A phenylalanine on one of the target's helices lay at the heart of this site, with aromatic and other side chains of the binder gathered around it. The target was an acylphosphatase-like domain-containing protein from Lucilia, possibly just one domain of it, and the binder was a 64-residue helical minibinder.

Target sequence: MSHQIFSRDFHIEANIPEGLFEAFMVAQAKLLNLKGNIEKTAQGFKGHLEGEKETMEKLQYIVEKAEQFLSKIKTMIFSELKEIKQYTVENFSVKK

Starting binder: SREELIQRFLQAAKAYTKDNPYPFRDNMREFVEDHRRRGDRELFDLNKQNLDAFEEFIREREAQ

Modelled complex:
Amino acid sequence: MSHQIFSRDFHIEANIPEGLFEAFMVAQAKLLNLKGNIEKTAQGFKGHLEGEKETMEKLQYIVEKAEQFLSKIKTMIFSELKEIKQYTVENFSVKK
Amino acid sequence: SREELIQRFLQAAKAYTKDNPYPFRDNMREFVEDHRRRGDRELFDLNKQNLDAFEEFIREREAQ
């Protein structure tokens, strides 16, 4: 019996102060046992996710619904899920 | 820890909404309610904690 692990990247264009989206994402990702990172960029945020398909899809749903209270999001792009053979990271963290 | 993450969320949310916290609060209530309706208990519990912290901030602000 094997567990399929997937990876995905995201890019968000938004005018949100540093800290808010990162704190939100870290809490959600840790709850869902997802690995990866989030990084503030000049245009918003970018990040990397690794985990099981269902939890990866739950995180995308959470972020899309969170747009309701994070109203300064211009674009939100999640790459296609790609199967990987093993985790490349052990935690979810804020990358500087 | 989860408590530390809730406090980081709260401090950032205060800064984000300094001019008008009510639209944020109302939209977050709907976000949390969606998780309750769907039966996503763990997600509801986490996001309810964030909401409760923000609502307490609003009550304190209103008492001034």

Every structure and binding outcome here was predicted on a computer, and none was measured. The phenylalanine was target Phe69, part of a greasy surface that also took in target Leu20, Phe24, Leu31 and Ile62. Each mutant was built from, and compared with, the best design so far.

## Asp34Ser

Asp34Ser, in binder helix 2, was predicted to destabilize the complex and was dropped. Asp34 had hydrogen-bonded to target Tyr61, while serine made no lasting contact, probably being too short to reach the hydroxyl. A new contact between binder Leu5 and target Lys30 did not compensate.

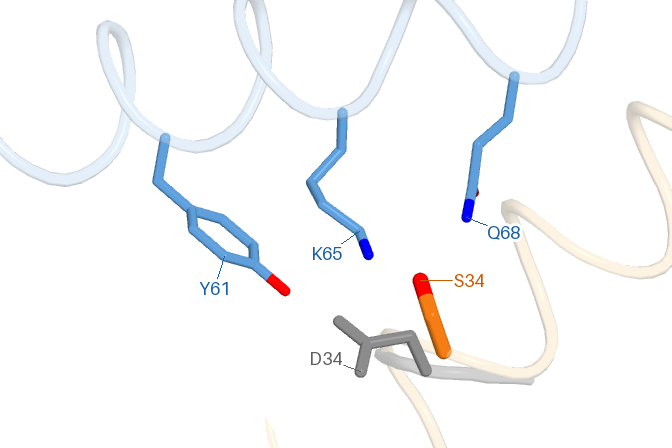
Asp34Ser near target Tyr61, Lys65 and Gln68, with the old side chain in gray, the new one in orange and target residues in blue. Each close-up shows one of several predicted models, with close polar atoms joined by dashes; the description keeps to bonds found in a majority of the models.

## Phe9Ala

With Phe9Ala in helix 1, predicted affinity fell sharply. The binder's ring had lain against target Leu20, Phe24 and Phe69, and without it the model could not place the binder reliably. A methyl group presumably left most of that hydrophobic space empty.

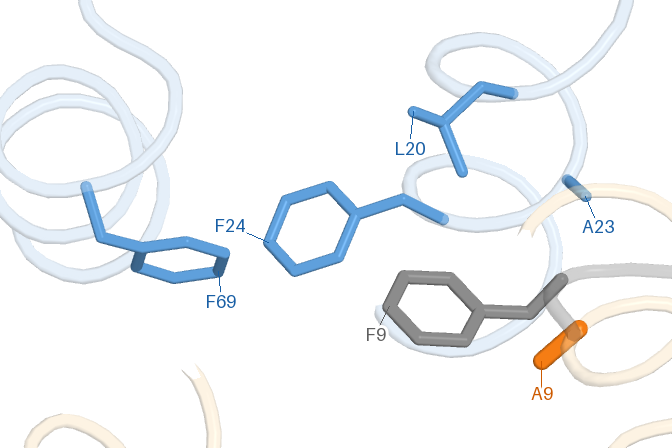
Phe9Ala with target Leu20, Ala23, Phe24 and Phe69.

## Leu46Thr

Leu46Thr, in helix 3, made the binder far less likely to bind, by the model. Leucine had rested on target Ala27, Gln28 and Leu31, and the mutant had no dependable binding arrangement. Threonine is shorter, more polar and less comfortable in a helix, any of which could have mattered.

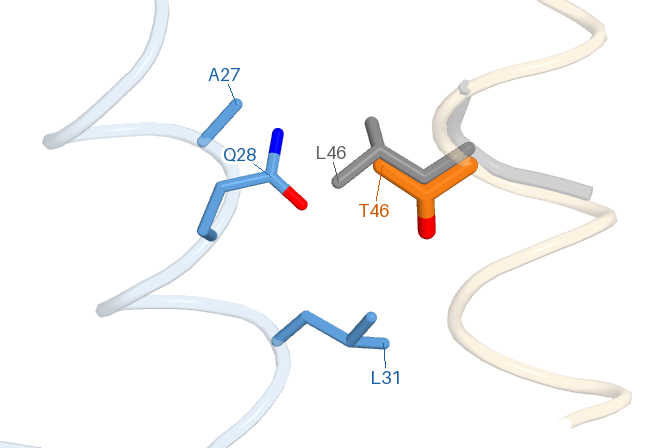
Leu46Thr with target Ala27, Gln28 and Leu31.

## Phe31Ile

Predicted binding was greatly reduced by Phe31Ile in helix 2. Binder Phe31 had nestled among target Phe24, Ile62, Lys65, Ala66 and Phe69, but the mutant's placement was uncertain. Isoleucine is hydrophobic too, so the pocket seemed to need the reach and flat face of a ring.

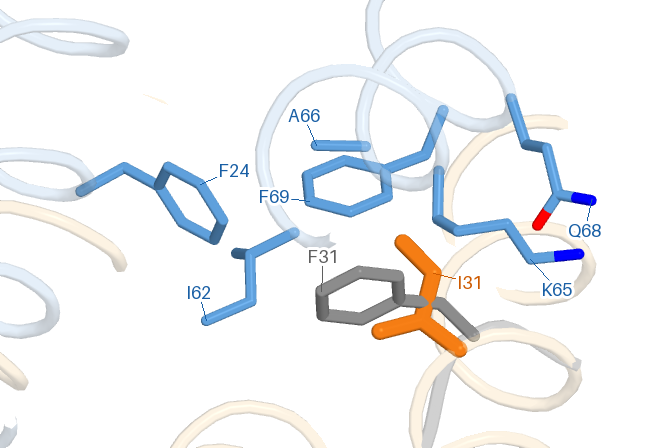
Phe31Ile, laid onto the earlier design's pose, with target Phe24, Ile62, Lys65, Ala66, Gln68 and Phe69.

## Ala12Pro

Ala12Pro left predicted binding essentially unchanged and was not kept. In helix 1, alanine had touched target Leu20. Proline touched target Gly19 as well, while binder Phe9 lost contact with target Phe24. Proline usually strains a helix, but here the gains and losses may have cancelled.

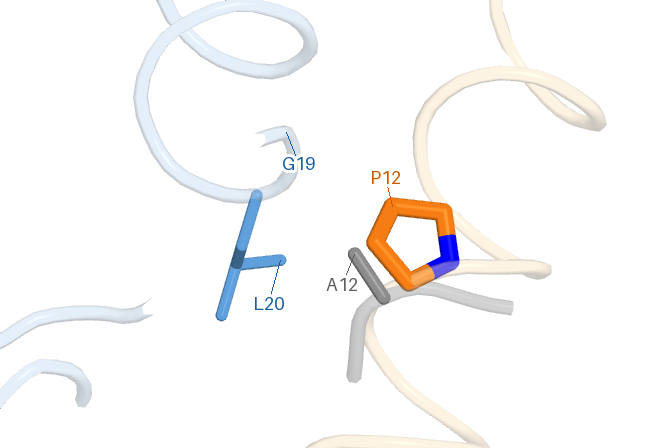
Ala12Pro beside target Gly19 and Leu20.

## Arg2Lys

The Arg2Lys mutant was predicted to bind more weakly, so arginine stayed. At the start of helix 1 it had only grazed target Leu31, and lysine made no persistent contact. Binder Tyr16 also lost its hydrogen bond to the backbone of target Ser71, though the contacts did not explain how so mild a swap acted so far away.

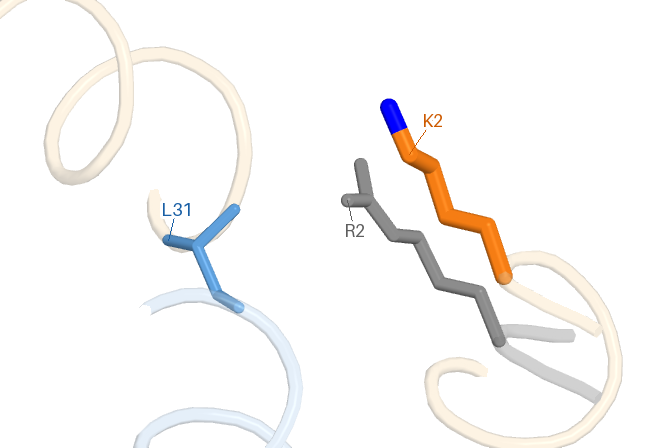
Arg2Lys near target Leu31.

## Phe31Val

Phe31Val was predicted to destabilize the complex severely. As with isoleucine, no convincing bound structure emerged. Valine is smaller still and likewise branches next to the backbone, so it probably could not span the space between target Phe24, Ile62 and Phe69.

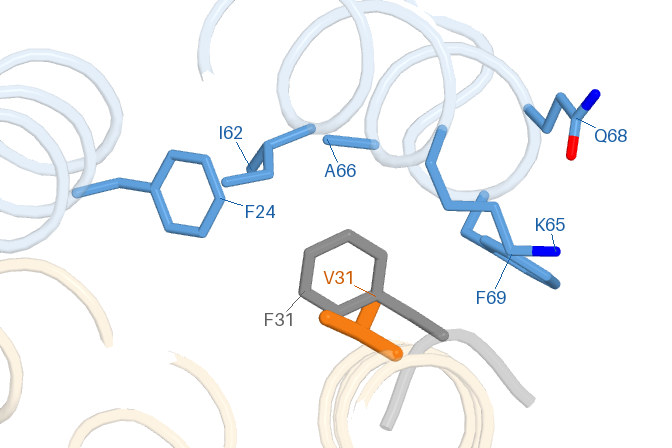
Phe31Val with target Phe24, Ile62, Lys65, Ala66, Gln68 and Phe69.

## Leu5Tyr, Arg8Ile and Asn47Asp

Predicted affinity fell when Leu5Tyr, Arg8Ile and Asn47Asp were made together, and none was kept. In helix 1, Tyr5 gave up leucine's packing against target Val26 and Ala27, while Ile8 skimmed target Ala23 just as arginine had. In helix 3, Asp47 preserved the hydrogen bond to target Gln28, but binder Leu46 stopped packing against that residue. Lost packing was a plausible cause, although no single swap could be blamed.

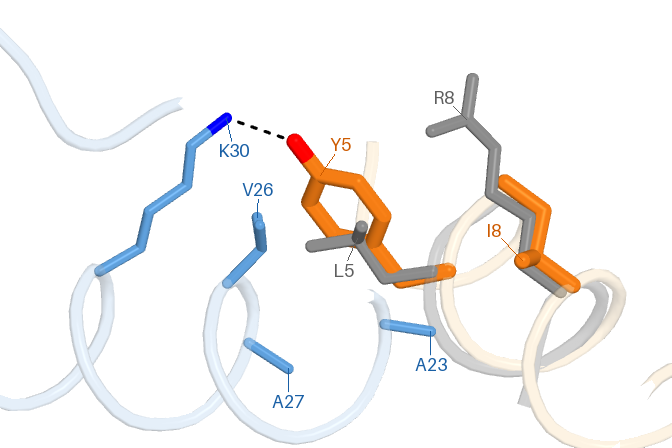
Leu5Tyr and Arg8Ile with target Ala23, Val26, Ala27 and Lys30.

## Phe9Ser

Phe9Ser caused a large drop in predicted binding, and the model found no trustworthy position for the binder. A small polar side chain replaced the ring that had met target Leu20, Phe24 and Phe69. Since alanine had fared similarly, the missing bulk was the likeliest explanation.

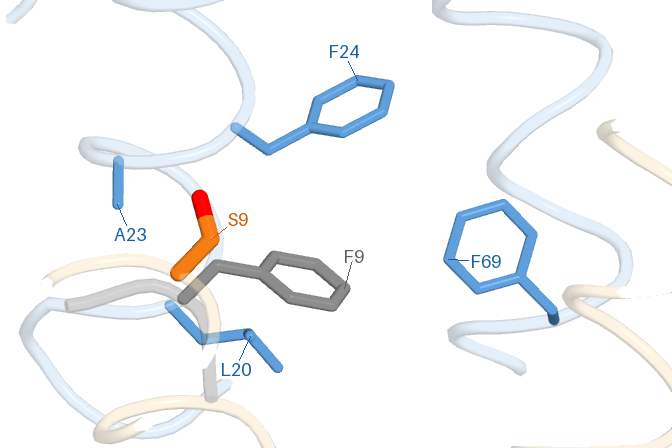
Phe9Ser with target Leu20, Ala23, Phe24 and Phe69.

## Ala12Val

Ala12Val made binding less likely, by the model, and was set aside. Like proline, valine added target Gly19 to the Leu20 contact and cost binder Phe9 its contact with target Phe24. This time binder Tyr16 also moved its hydrogen bond from the backbone of target Ser71 to that of Leu70. The branched side chain may have nudged helix 1 out of position.

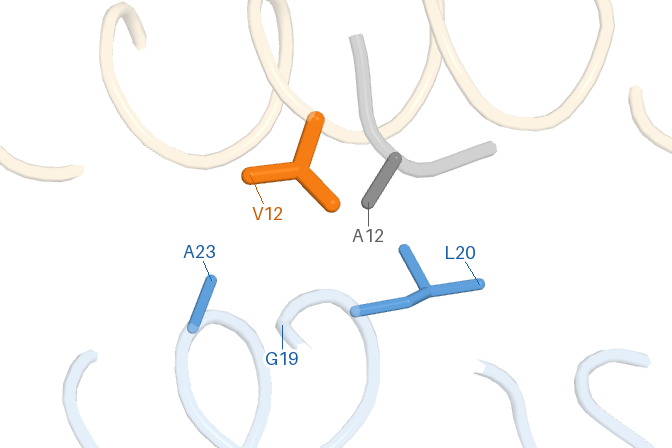
Ala12Val beside target Gly19, Leu20 and Ala23.

## Leu46Met

Leu46Met reduced predicted binding, so leucine remained. Methionine still met target Leu31 but no longer Ala27 or Gln28, and binder Phe9 came away from target Phe69. The loss was smaller than with threonine, suggesting that a long greasy chain partly served but leucine's forked shape fitted better.

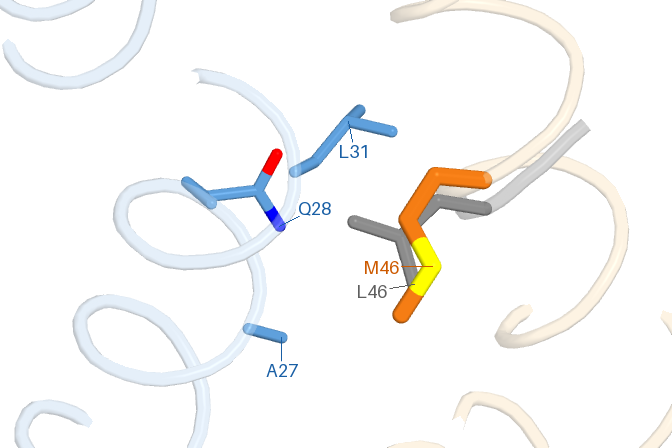
Leu46Met with target Ala27, Gln28 and Leu31.

## Ala13Lys

The Ala13Lys mutant was predicted to bind much more weakly. Alanine, in helix 1, had only brushed target Leu20, yet with lysine the binder could not be placed with confidence. There was probably no room for a long, charged chain against this hydrophobic surface.

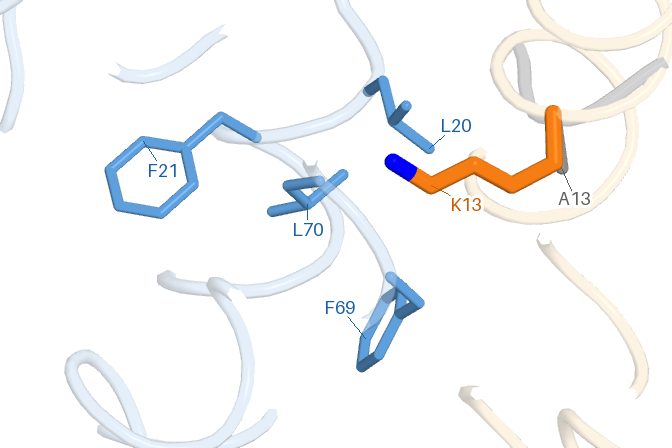
Ala13Lys, laid onto the earlier design's pose, with target Leu20, Phe21, Phe69 and Leu70.

## Leu5Trp

Leu5Trp was predicted to stabilize the complex greatly, and this mutant became the best design so far. Leucine had covered target Val26 and Ala27, whereas tryptophan lay across Ala27, Lys30 and Leu31. Helix 2 gained contacts too: binder Phe24 with target Leu20, binder Phe31 with target Gln68, and binder His35 with target Ile62.

The broad indole may have covered more of the target helix and seated the whole binder better. Tyrosine had made no stable contact here, albeit alongside other swaps, so not every ring could be assumed to serve.

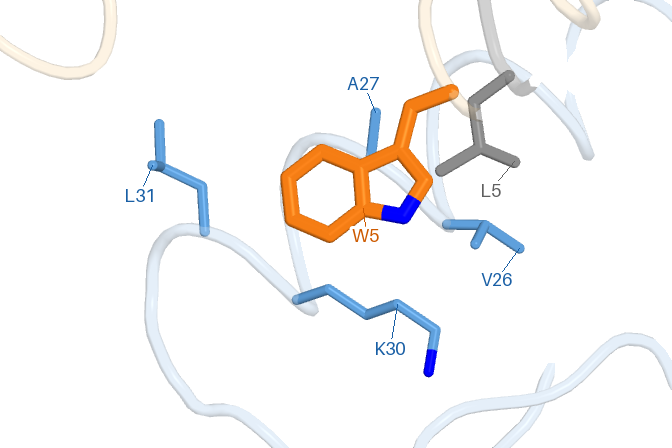
Leu5Trp with target Val26, Ala27, Lys30 and Leu31.

## Ala12Leu

Predicted affinity fell steeply with Ala12Leu, made on the Trp5 design, and alanine stayed. Leucine met target Gly19 and Leu20, and binder Arg8 settled against target Ala23. However, binder Trp5 lost target Leu31, binder Phe24 lost target Leu20, and binder Phe31 lost target Gln68. Compact proline had been tolerated, but valine and leucine seemed to wedge the surfaces apart.

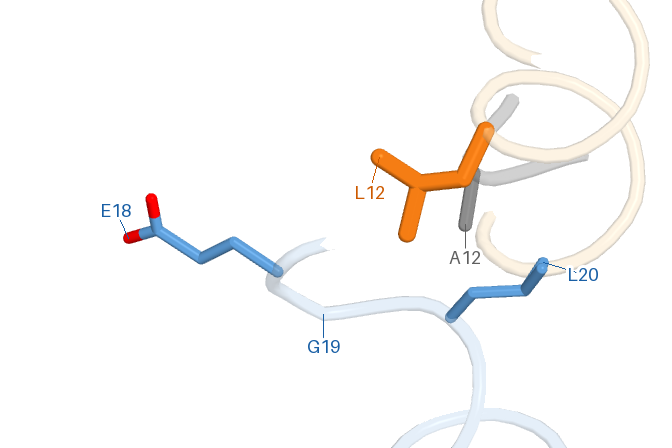
Ala12Leu beside target Glu18, Gly19 and Leu20.

## Asn47Phe

Asn47Phe left the binder much less likely to bind, by the model, and was discarded. Asparagine had hydrogen-bonded to target Gln28, and the mutant had no well-defined bound position. A phenyl ring cannot make that bond and may also have been too large for the space.

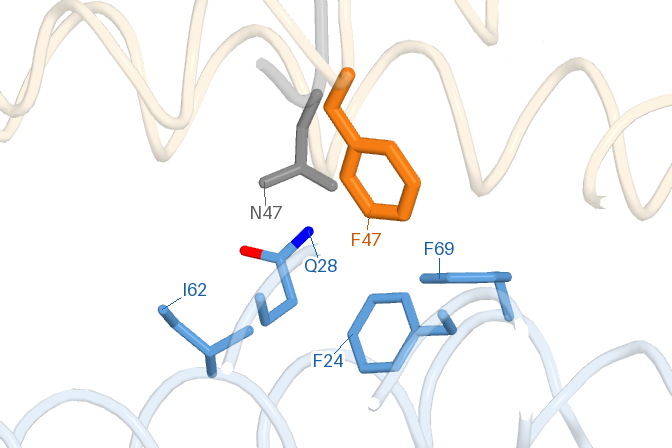
Asn47Phe with target Phe24, Gln28, Ile62 and Phe69.

## Glu42Leu

Glu42Leu improved predicted binding and joined Trp5 in the best design so far. In the Trp5 design, this helix 3 glutamate had made only glancing contact with target Leu31. Leucine packed against it, probably a better match than a carboxylate for a greasy neighbour. Binder Leu43 also gained target Gln28, while binder Phe31 lost target Ala66 and binder Arg38 lost target Tyr61.

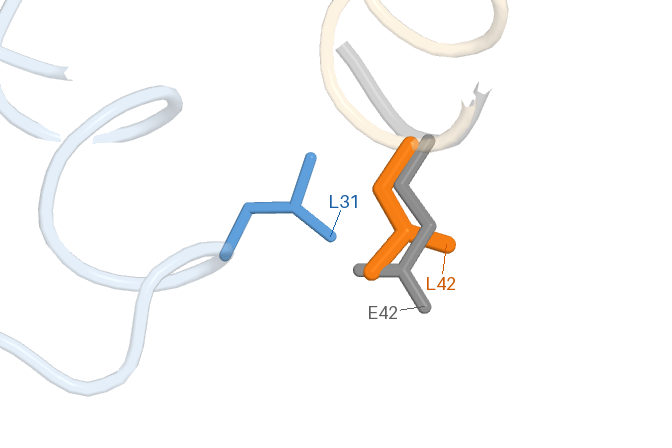
Glu42Leu beside target Leu31.

## Gln11Asn, Ala12Gly and Asn50Met

With Gln11Asn, Ala12Gly and Asn50Met added together, the binder was predicted to bind more tightly, and all three were kept. Position 11 in helix 1 had no regular target contact before or after, and Gly12 eased away from target Leu20. In helix 3, Asn50 had hardly reached target Gln28, whereas Met50 packed against target Phe24. Binder Trp5 also moved from target Ala27, Lys30 and Leu31 to Ala23, Val26 and Val94.

Methionine's hydrophobic contact or the room left by glycine could have helped, but neither swap was tested alone.

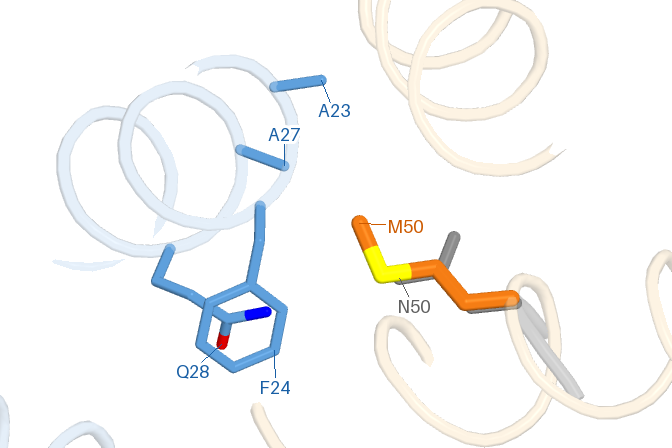
Asn50Met with target Ala23, Phe24, Ala27 and Gln28.

## The resulting design

The best design overall carried Leu5Trp, Gln11Asn, Ala12Gly, Glu42Leu and Asn50Met. It was predicted to bind far more tightly than the start, with a confidently modelled interface.

Final binder: SREEWIQRFLNGAKAYTKDNPYPFRDNMREFVEDHRRRGDRLLFDLNKQMLDAFEEFIREREAQ

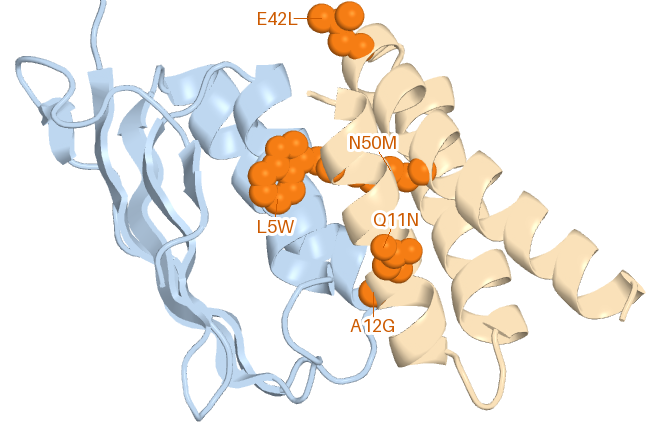
The whole final complex, with the target in pale blue, the binder in pale orange and the side chains that differ from the start as orange spheres.

## What this target wanted

The predictions favored aromatic rings at binder positions 9 and 31, both against target Phe24 and Phe69, and tryptophan at position 5 on the target helix bearing Val26. In helix 3 they favored leucine at 42 and 46, against target Leu31. Met50 suited target Phe24 chemically, though its own contribution was unresolved.

Among polar contacts, the model preferred keeping binder Asp34 for target Tyr61 and a small hydrogen-bonding side chain such as Asn47 for target Gln28. Binder Tyr16 and Asn27 bonded to the target backbone, binder Asp40 paired with target Lys58, and binder Phe24, Met28 and Leu43 added packing, but none of these was varied.

The swaps to avoid, by these predictions, were those that shrank the rings at 9 and 31, replaced Leu46, or put a bulky ring at 47. Positions 12 and 13, facing target Leu20, were best kept small, since a side chain that added contacts there could cost more elsewhere.